A tryptophan on one strand of the target, a winged helix-turn-helix domain-containing protein from Legionella, offers a broad aromatic surface in an otherwise largely polar site. The binder is an antibody Fv.

Target sequence: MKKKNSPDSLGNPPKNSQGYSNLKPNQRARILKAFKINPRLSTFTLRKMGIVSPAPRIGELREFHEIDTEWTDEADENGVMHHIALYVYYGKKSDLEGN

Starting design: VH: EVQLVESGGGLVQPKGSLKLSCAASGFTFSSYFMNWVRQAPGKGLEWVARIRSKRAGYVTYYADSVKDRFTISRDDSQSMLYLQMNNLKTEDTAMYYCVRDYPGYWGQGTSVTVSS VL: DIQMTQSPASLSASVGETVTITCRASGNIDGELAWFQQKQGKSPQLLVYNAALLGDGVPSRFSGSGSGTQYSLKINSLQPEDFGSYYCQHLAGPPYTFGGGTKLEIK

The predicted pose of the binder on its target:
């Protein structure tokens, strides 16, 4: 049985906090789930999903997952074009999957 | 432990050629983007070339200063990174580093001197 | 092409002081920025990646911050081993350029 206070492969803190739906581990889990549906997610898409600071969350995931950054032009809600990151998911790094 | 060991540097005349190697160990080489970065004596760091991972299609990028003269390549089965340098110029004189991305790790470098 | 403007080019400080080094990108890099330390005669070593994440084994007195085009490296309570050169690099697309460097010297 896994220890309650041990982090998992996503680096999650122990599950017992109020408001945990927007904690960093939950944000990382949401990003990974979204990548399984669409392996190409922009900064704007991640922010619409409630990922307030995409760059640090992507950096944390890069420890165990292969994620590249490409670039795209997307309009904001006022129609203004922005040159923003497009994150591309390639899968888990194989050495980190050996359990 | 992660290791990157560069080799193949030396003294070469202008317009000559040289091939650098980097032996990697301690990580799944095929899952990482790899780079060459150089530093001229007494100068700052200059990115030279990058090759993406196997799953990212091995796409290559070059600094304008080396484009069409240098070729980055990799052999994932041997965990080796290469830099073929052709038509060398005196301004190519530098320490050349093998660099892994995400998260970054640097080798110790190999020295290239291009001199008449 | 994105250019990185790093400042200051040199900095003198005493052990125990706090210093800040900055990098400005000529266009948005969305946090695709790393900081490296290079001690004299050595290869560079990672300090910070993705703007704010510390590399393995990097002391917590180092911190990175910033977004968009403006980024900073802060070194709290300088130690003798912190003197050397510091470089930022963006990873937002080719060319993956470095800042011009900051030489941090003992006062």
């Amino acid at each position: 049985m896994k220890k309650k206070n041990s982090p998992d492969s996503l680096g999650n803190p122990p599950k017992n906090s109020q408001g945990y739906s927007n904690l960093k581990p939950n944000q990382r889990a949401r990003i990974l789930k979204a990548f399984k549906i669409n392996p190409r997610l922009s900064t704007f898409t991640l922010r619409k999903m409630g990922i307030v600071s995409p760059a640090p969350r992507i950096g944390e995931l890069r420890e165990f997952h292969e994620i590249d950054t490409e670039w795209t032009d997307e309009a904001d809600e006022n129609g203004v074009m922005h040159h923003i990151a497009l994150y591309v998911y390639y899968g888990k790094k194989s050495d980190l999957e050996g359990n | 432990e992660v290791q990157l060991v560069e080799s193949g540097g030396g003294l070469v005349q202008p317009k000559g050629s040289l091939k650098l190697s980097c032996a990697a160990s301690g990580f799944t080489f095929s899952s990482y983007f790899m780079n060459w970065v150089r530093q001229a004596p007494g100068k700052g760091l200059e990115w030279v070339a990058r090759i993406r991972s196997k799953r990212a299609g091995y796409v290559t990028y070059y600094a304008d200063s080396v484009k069409d003269r240098f070729t980055i390549s990799r052999d994932d089965s041997q965990s080796m990174l290469y830099l073929q340098m052709n038509n060398l110029k005196t301004e190519d004189t530098a320490m050349y580093y093998c660099v892994r991305d995400y998260p970054g790790y640097w080798g110790q470098g190999t020295s290239v001197t291009v001199s008449s | 092409d994105i250019q990185m403007t790093q400042s200051p080019a040199s900095l003198s400080a005493s052990v125990g002081e706090t210093v800040t080094i900055t990098c400005r990108a000529s266009g948005n890099i969305d946090g695709e920025l790393a900081w490296f330390q290079q001690k004299q005669g050595k290869s560079p070593q990672l300090l910070v990646y993705n703007a704010a994440l510390l590399g393995d084994g990097v002391p917590s007195r180092f911190s990175g911050s910033g977004s968009g085009t403006q980024y900073s490296l802060k070194i709290n309570s300088l130690q003798p081993e912190d003197f050397g050169s510091y470089y930022c690099q963006h990873l937002a697309g080719p060319p993956y350029t470095f800042g011009g460097g900051t030489k941090l010297e003992i006062k």

All structures and effects described here are computed predictions, untested by experiment. Numbering is sequential along each chain; H: and L: mark the antibody's heavy and light chains, and unprefixed residues belong to the target. The heavy chain faces Glu66, Asp68 and the stretch from Tyr90 onward, while the light chain covers the tryptophan, Trp71, and the helix around Gly59. Each design is made from, and compared with, the best so far, called the working design.

The first design is H:S31Q/H:R52K/H:Y102M. In CDR-H1, H:Ser31 rests against Lys93; in CDR-H2, H:Arg52 forms salt bridges with Asp68 and Glu70 and a hydrogen bond to Tyr90; in CDR-H3, H:Tyr102 meets Arg62 and the Lys93 side of the site. The combination is predicted to stabilize the complex and becomes the working design. The glutamine adds hydrogen bonds to Ser94, the lysine pairs with Asp68 alone, and the methionine preserves the tyrosine's contacts. The added bonds may help, but no mutation can be credited individually.

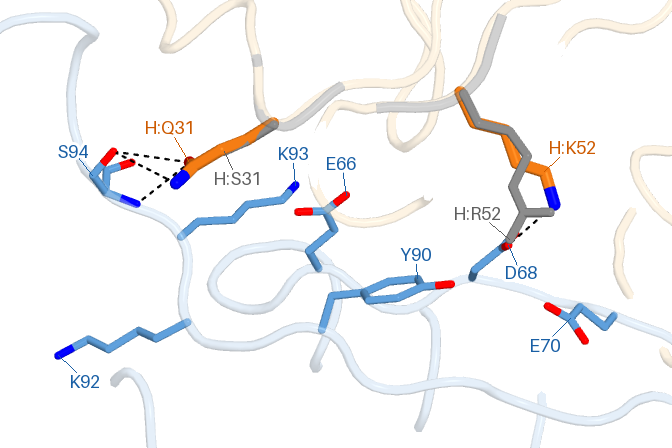
H:S31Q and H:R52K near Ser94, Asp68 and Glu70, with old side chains in gray, new ones in orange and target residues in blue. These views use one predicted model apiece and draw its polar contacts as dashes; only those that persist from model to model count as bonds in the text.

H:F33K/L:N50V replaces a CDR-H1 phenylalanine lying against Asp68 and a CDR-L2 asparagine that hydrogen-bonds to Arg62 and the Ala55 backbone. Predicted binding is reduced. The lysine pairs with Asp68 but brings its charge close to Arg62, while the valine touches the helix without hydrogen bonding. Repulsion and lost polar contacts are both plausible causes.

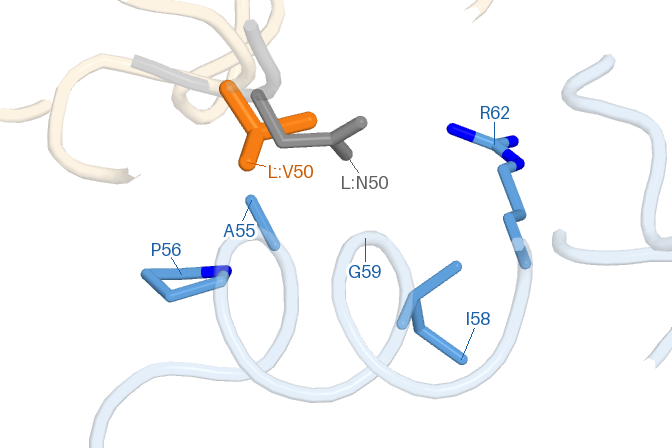
L:N50V beside Ala55, Pro56, Gly59 and Arg62.

In H:Q31K/H:R55Y/L:G31M, the outgoing H:Gln31 bonds to Ser94, and L:Gly31 of CDR-L1 grazes Ala55. H:Arg55, in CDR-H2, forms a salt bridge with Glu66 and bonds to the backbone of Tyr90 and Lys92. This design ranks far lower. The lysine finds other backbone partners and the methionine reaches Pro56, but the tyrosine only brushes Tyr90, and L:Asp30 loses its bond to Thr43. Dismantling the arginine's network probably contributes.

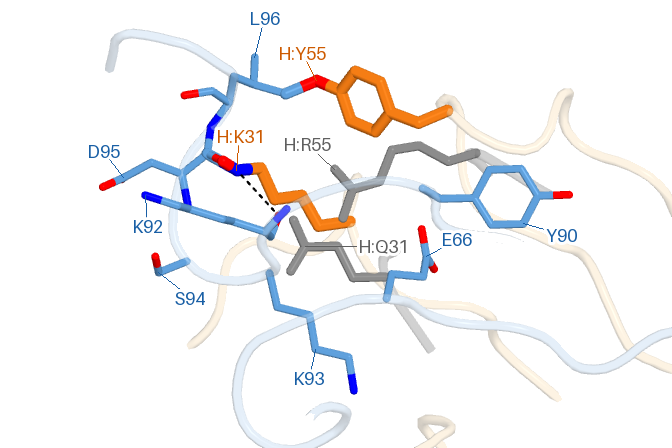
H:Q31K and H:R55Y among Glu66, Tyr90, Lys92 and Ser94.

H:F33Q/H:M102Y exchanges the phenylalanine against Asp68 and restores tyrosine in place of the methionine that meets Arg62 and Lys93. The predicted effect is positive, and both mutations enter the working design. H:Gln33 hydrogen-bonds to Asp68, H:Tyr102 stays against Arg62, and H:Tyr32 gains a bond to Lys93. A neutral amide plausibly suits the carboxylate better than a phenyl ring, without repelling Arg62, although its contribution is not isolated.

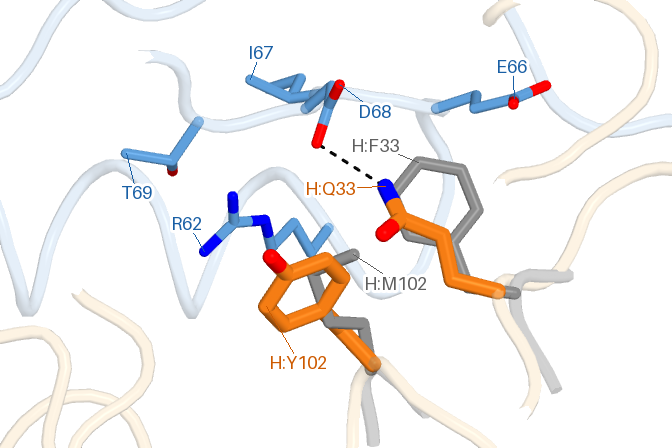
H:F33Q and H:M102Y beside Asp68 and Arg62.

L:L53I/L:A92G alters a CDR-L2 leucine covering Pro56, Gly59 and Glu60, and a CDR-L3 alanine touching Trp71. Predicted binding is essentially unchanged, so the working design stands. Isoleucine covers the same patch, whereas glycine scarcely reaches Trp71, suggesting that the alanine's small contact contributes little.

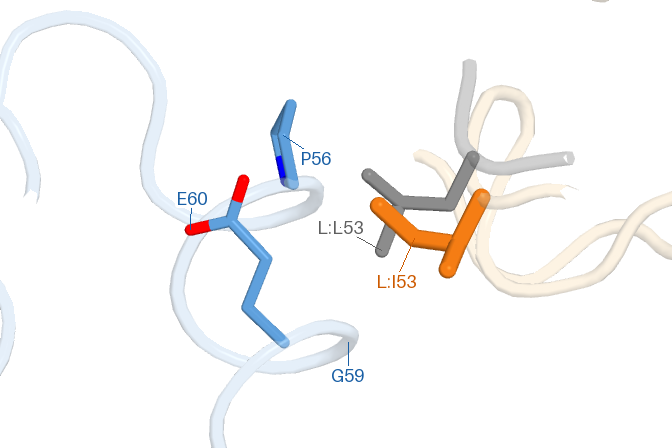
L:L53I against Pro56, Gly59 and Glu60.

H:F27H/H:R55F pairs a CDR-H1 position lacking any persistent target contact with the arginine that engages Glu66 and the Tyr90 and Lys92 backbone. The pair is predicted to destabilize the complex. The histidine makes no steady contact either, and the phenylalanine lies against Glu66, Tyr90 and Leu96. Nonpolar contact appears to be a poor substitute for the arginine's charge and hydrogen bonds.

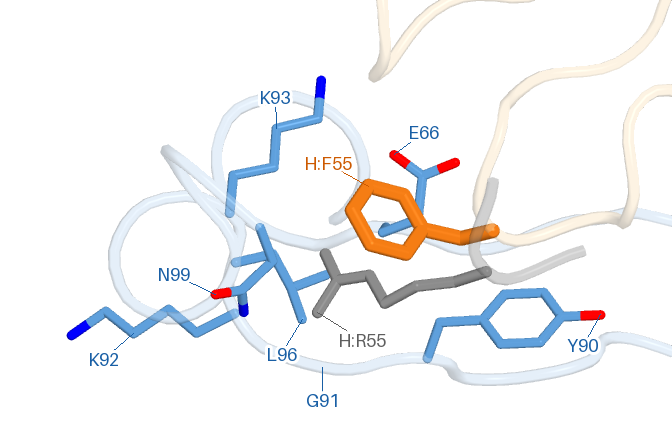
H:R55F near Glu66, Tyr90, Lys92 and Leu96.

With H:A56V/L:I29L, the residues replaced are a CDR-H2 alanine against Tyr90 and a CDR-L1 isoleucine at the fringe of Trp71. The design ranks about level and is not retained. Valine extends to Asp68 and leucine remains peripheral, while H:Arg55 loses its bond to the Tyr90 backbone; these small differences may cancel.

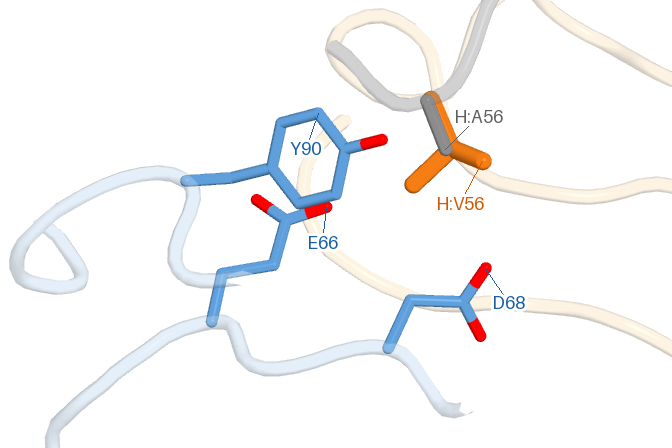
H:A56V beside Asp68 and Tyr90.

H:Q31S/L:A92L reverts the glutamine that touches Lys93 and bonds to Ser94, and enlarges the alanine on Trp71. Predicted binding is improved, making this the working design. The serine makes only glancing contacts, but the leucine spans Trp71 and Ala85, and nearby L:Glu32 gains a hydrogen bond to Tyr87. Fuller coverage of the hydrophobic surface is the likeliest explanation, and the Ser94 bonds seem dispensable.

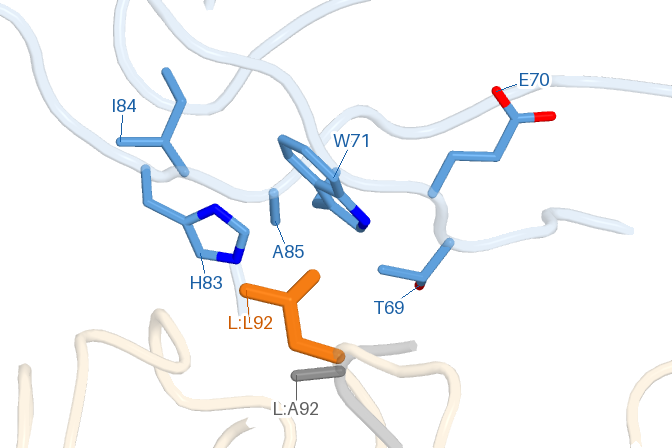
L:A92L beside Trp71 and Ala85.

H:K52H/L:E32W removes the lysine paired with Asp68 and the CDR-L1 glutamate that pairs with Arg62 and bonds to Thr69 and Tyr87. Together they are predicted to diminish binding. Histidine still hydrogen-bonds to Asp68, and tryptophan spreads from Ala55 to Tyr87, but neither forms a salt bridge. Arg62 also ends up near the like charge of H:Arg50. Broader contact apparently fails to repay the lost charge pairing.

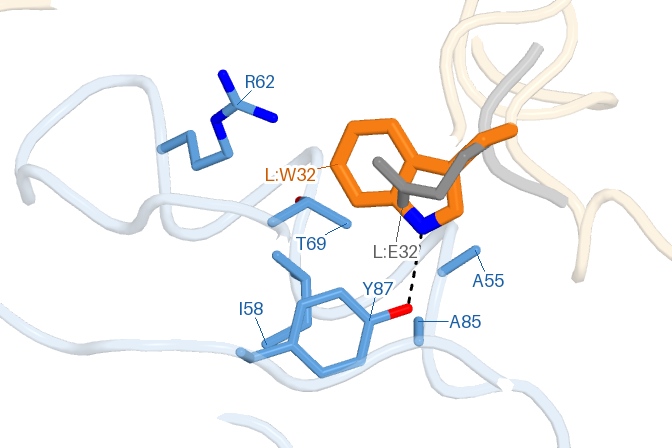
L:E32W among Ala55, Ile58, Arg62, Thr69 and Tyr87.

H:K52R/L:G31E/L:L92Y changes the lysine at Asp68, the glycine skimming Ala55 and the leucine across Trp71 and Ala85. The predicted effect is strongly negative. Arginine regains Glu70, glutamate touches Ala55 and tyrosine extends to His83, while L:Asp30 loses some contact with Thr43 and Ile84 and H:Tyr32 loses its bond to Lys93. The contacts do not readily explain so large a drop. Crowding is possible, since the other design that gives L:Gly31 a side chain also fares very poorly.

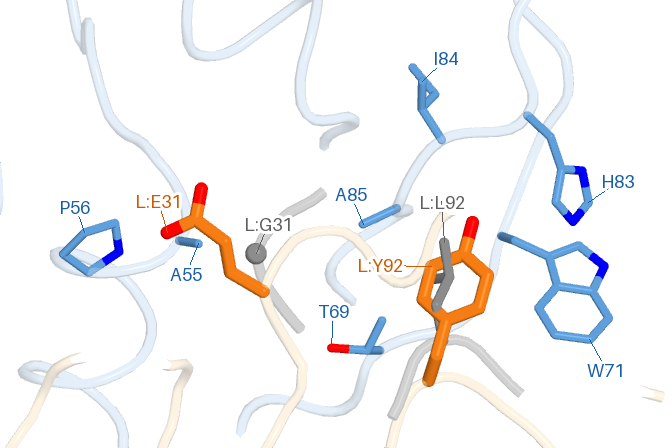
L:G31E and L:L92Y near Ala55, Trp71, His83 and Ala85.

H:T28L/H:A56S/L:D30R involves a CDR-H1 threonine on Leu96, the alanine on Tyr90, and a CDR-L1 aspartate that pairs with Arg47 and hydrogen-bonds to Thr43 and the Ala85 backbone. The complex is predicted to be greatly destabilized. The heavy-chain replacements keep their partners, but the arginine abandons the aspartate's polar contacts and bonds to the His83 backbone, which L:Asn28 releases. Charge reversal beside Arg47 is the probable main cost.

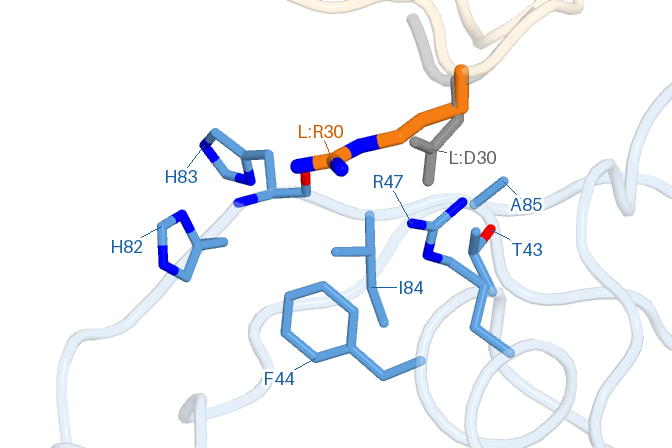
L:D30R near Thr43, Arg47, His83 and Ala85.

In H:T28Y/H:Y102N, the threonine on Leu96 and the tyrosine on Arg62 are replaced. The ranking hardly moves, and the working design is kept. H:Tyr28 touches Lys93, Ser94 and Glu97, while H:Asn102 still meets Arg62 and bonds to Lys93 through its backbone. Position 102 therefore seems not to require a ring.

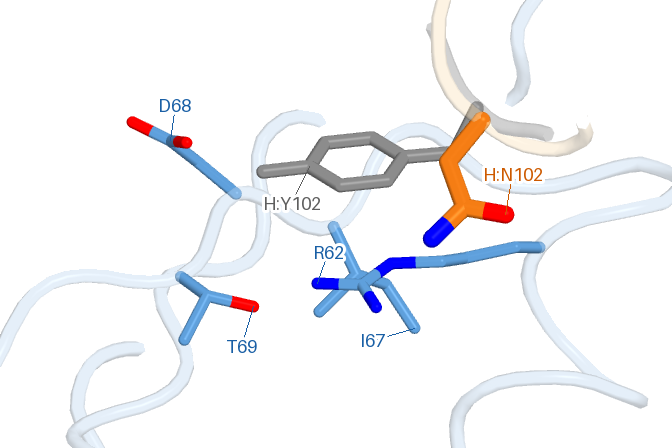
H:Y102N beside Arg62.

L:L53K/L:G93S changes the leucine over Pro56, Gly59 and Glu60, and a CDR-L3 glycine in faint contact with Trp71. The predicted effect is neutral, and neither mutation is carried forward. Lysine trades Pro56 for a salt bridge with Glu63, and serine touches Trp71 and bonds to His83. Such polar contacts may recover only what they cost in displaced water.

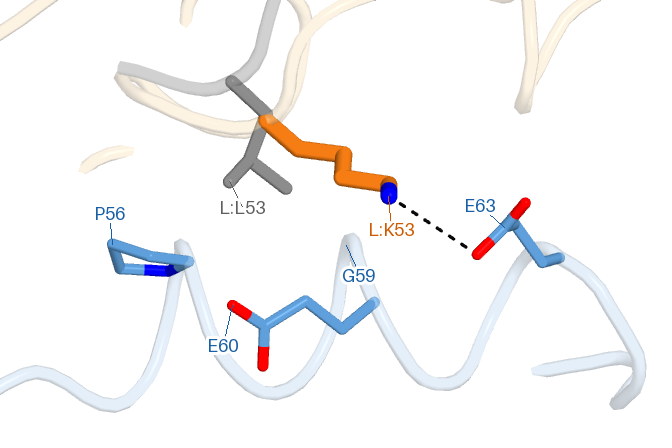
L:L53K near Pro56, Gly59, Glu60 and Glu63.

H:R55H/L:D30Y substitutes the arginine paired with Glu66 and the aspartate paired with Arg47. The design ranks lower. Histidine retains contact only with Tyr90 and Leu96; tyrosine lies along Thr43, Ile84 and Ala85 and bonds to the His83 backbone as L:Asn28 lets go. The rings preserve some surface contact, so the missing salt bridges and hydrogen bonds probably account for the decline.

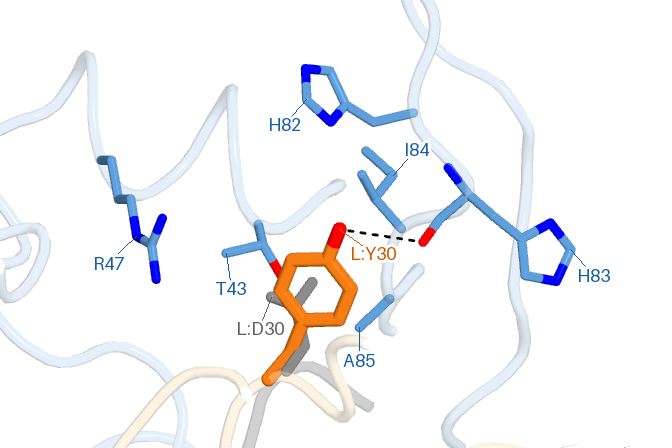
L:D30Y among Thr43, Arg47, His83, Ile84 and Ala85.

H:K52S/L:D30E shortens the lysine at Asp68 and lengthens the aspartate held by Thr43, Arg47 and Ala85. Predicted binding is reduced. Serine has no lasting contact with the target, and glutamate keeps the Arg47 salt bridge but not the hydrogen bonds to Thr43 and Ala85. Either loss could be responsible, and the second suggests that length matters as well as charge.

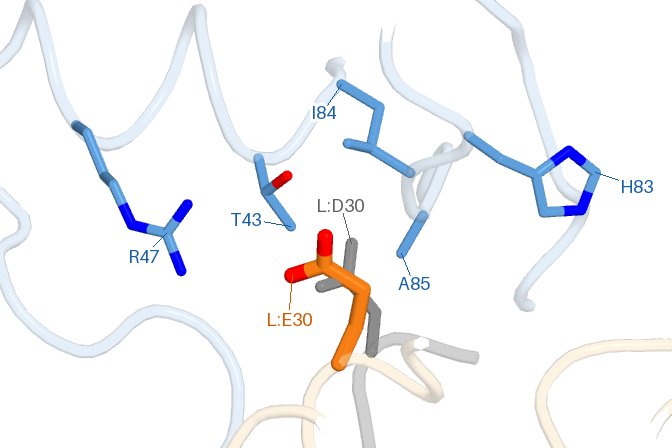
L:D30E beside Thr43, Arg47 and Ala85.

H:T28Y/H:Q33R/L:N28I replaces the threonine on Leu96, the glutamine bonded to Asp68 and a CDR-L1 asparagine bonded to the His83 backbone. These mutations are predicted to diminish binding. Tyrosine touches Ser94, isoleucine hardly reaches His83, and arginine pairs with Asp68 while approaching Arg62. As with lysine at position 33, repulsion may offset the salt bridge, though the lost His83 bond could also matter.

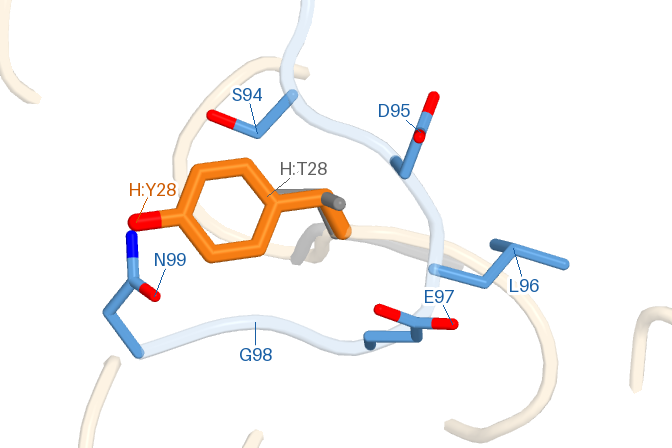
H:T28Y near Ser94, Leu96 and Glu97.

The best design overall is thus the one produced by H:Q31S/L:A92L. It differs from the start by H:F33Q/H:R52K/L:A92L, ranks far higher, and has a confidently predicted interface.

Final design: VH: EVQLVESGGGLVQPKGSLKLSCAASGFTFSSYQMNWVRQAPGKGLEWVARIKSKRAGYVTYYADSVKDRFTISRDDSQSMLYLQMNNLKTEDTAMYYCVRDYPGYWGQGTSVTVSS VL: DIQMTQSPASLSASVGETVTITCRASGNIDGELAWFQQKQGKSPQLLVYNAALLGDGVPSRFSGSGSGTQYSLKINSLQPEDFGSYYCQHLLGPPYTFGGGTKLEIK

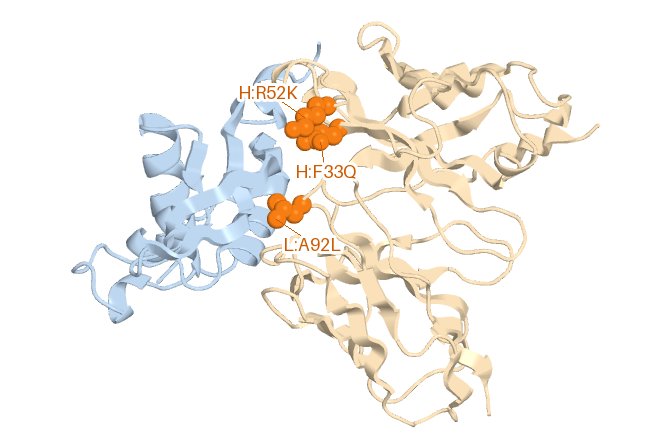
The final complex, with the target in pale blue, the binder in pale orange and the side chains that differ from the start as orange spheres.

Although every mutation is assessed in combination, the predictions consistently favor a binder that complements this target's alternating charges. They favor H:Arg55 for Glu66 and the neighboring backbone, H:Lys52 for Asp68, L:Glu32 for Arg62, and the short L:Asp30 for Arg47, Thr43 and Ala85. Between Asp68 and Arg62, H:33 appears best served by a neutral hydrogen-bonding side chain such as glutamine, and asparagines at L:28 and L:50 supply bonds to the target backbone. The surface formed by Trp71 and Ala85 suits a medium-sized aliphatic residue, leucine, at L:92, while L:53 and H:102 appear tolerant. The predictions disfavor rings in place of the charged anchors, a positive charge at H:33 or L:30 and, more tentatively, large side chains at L:31 or tyrosine at L:92.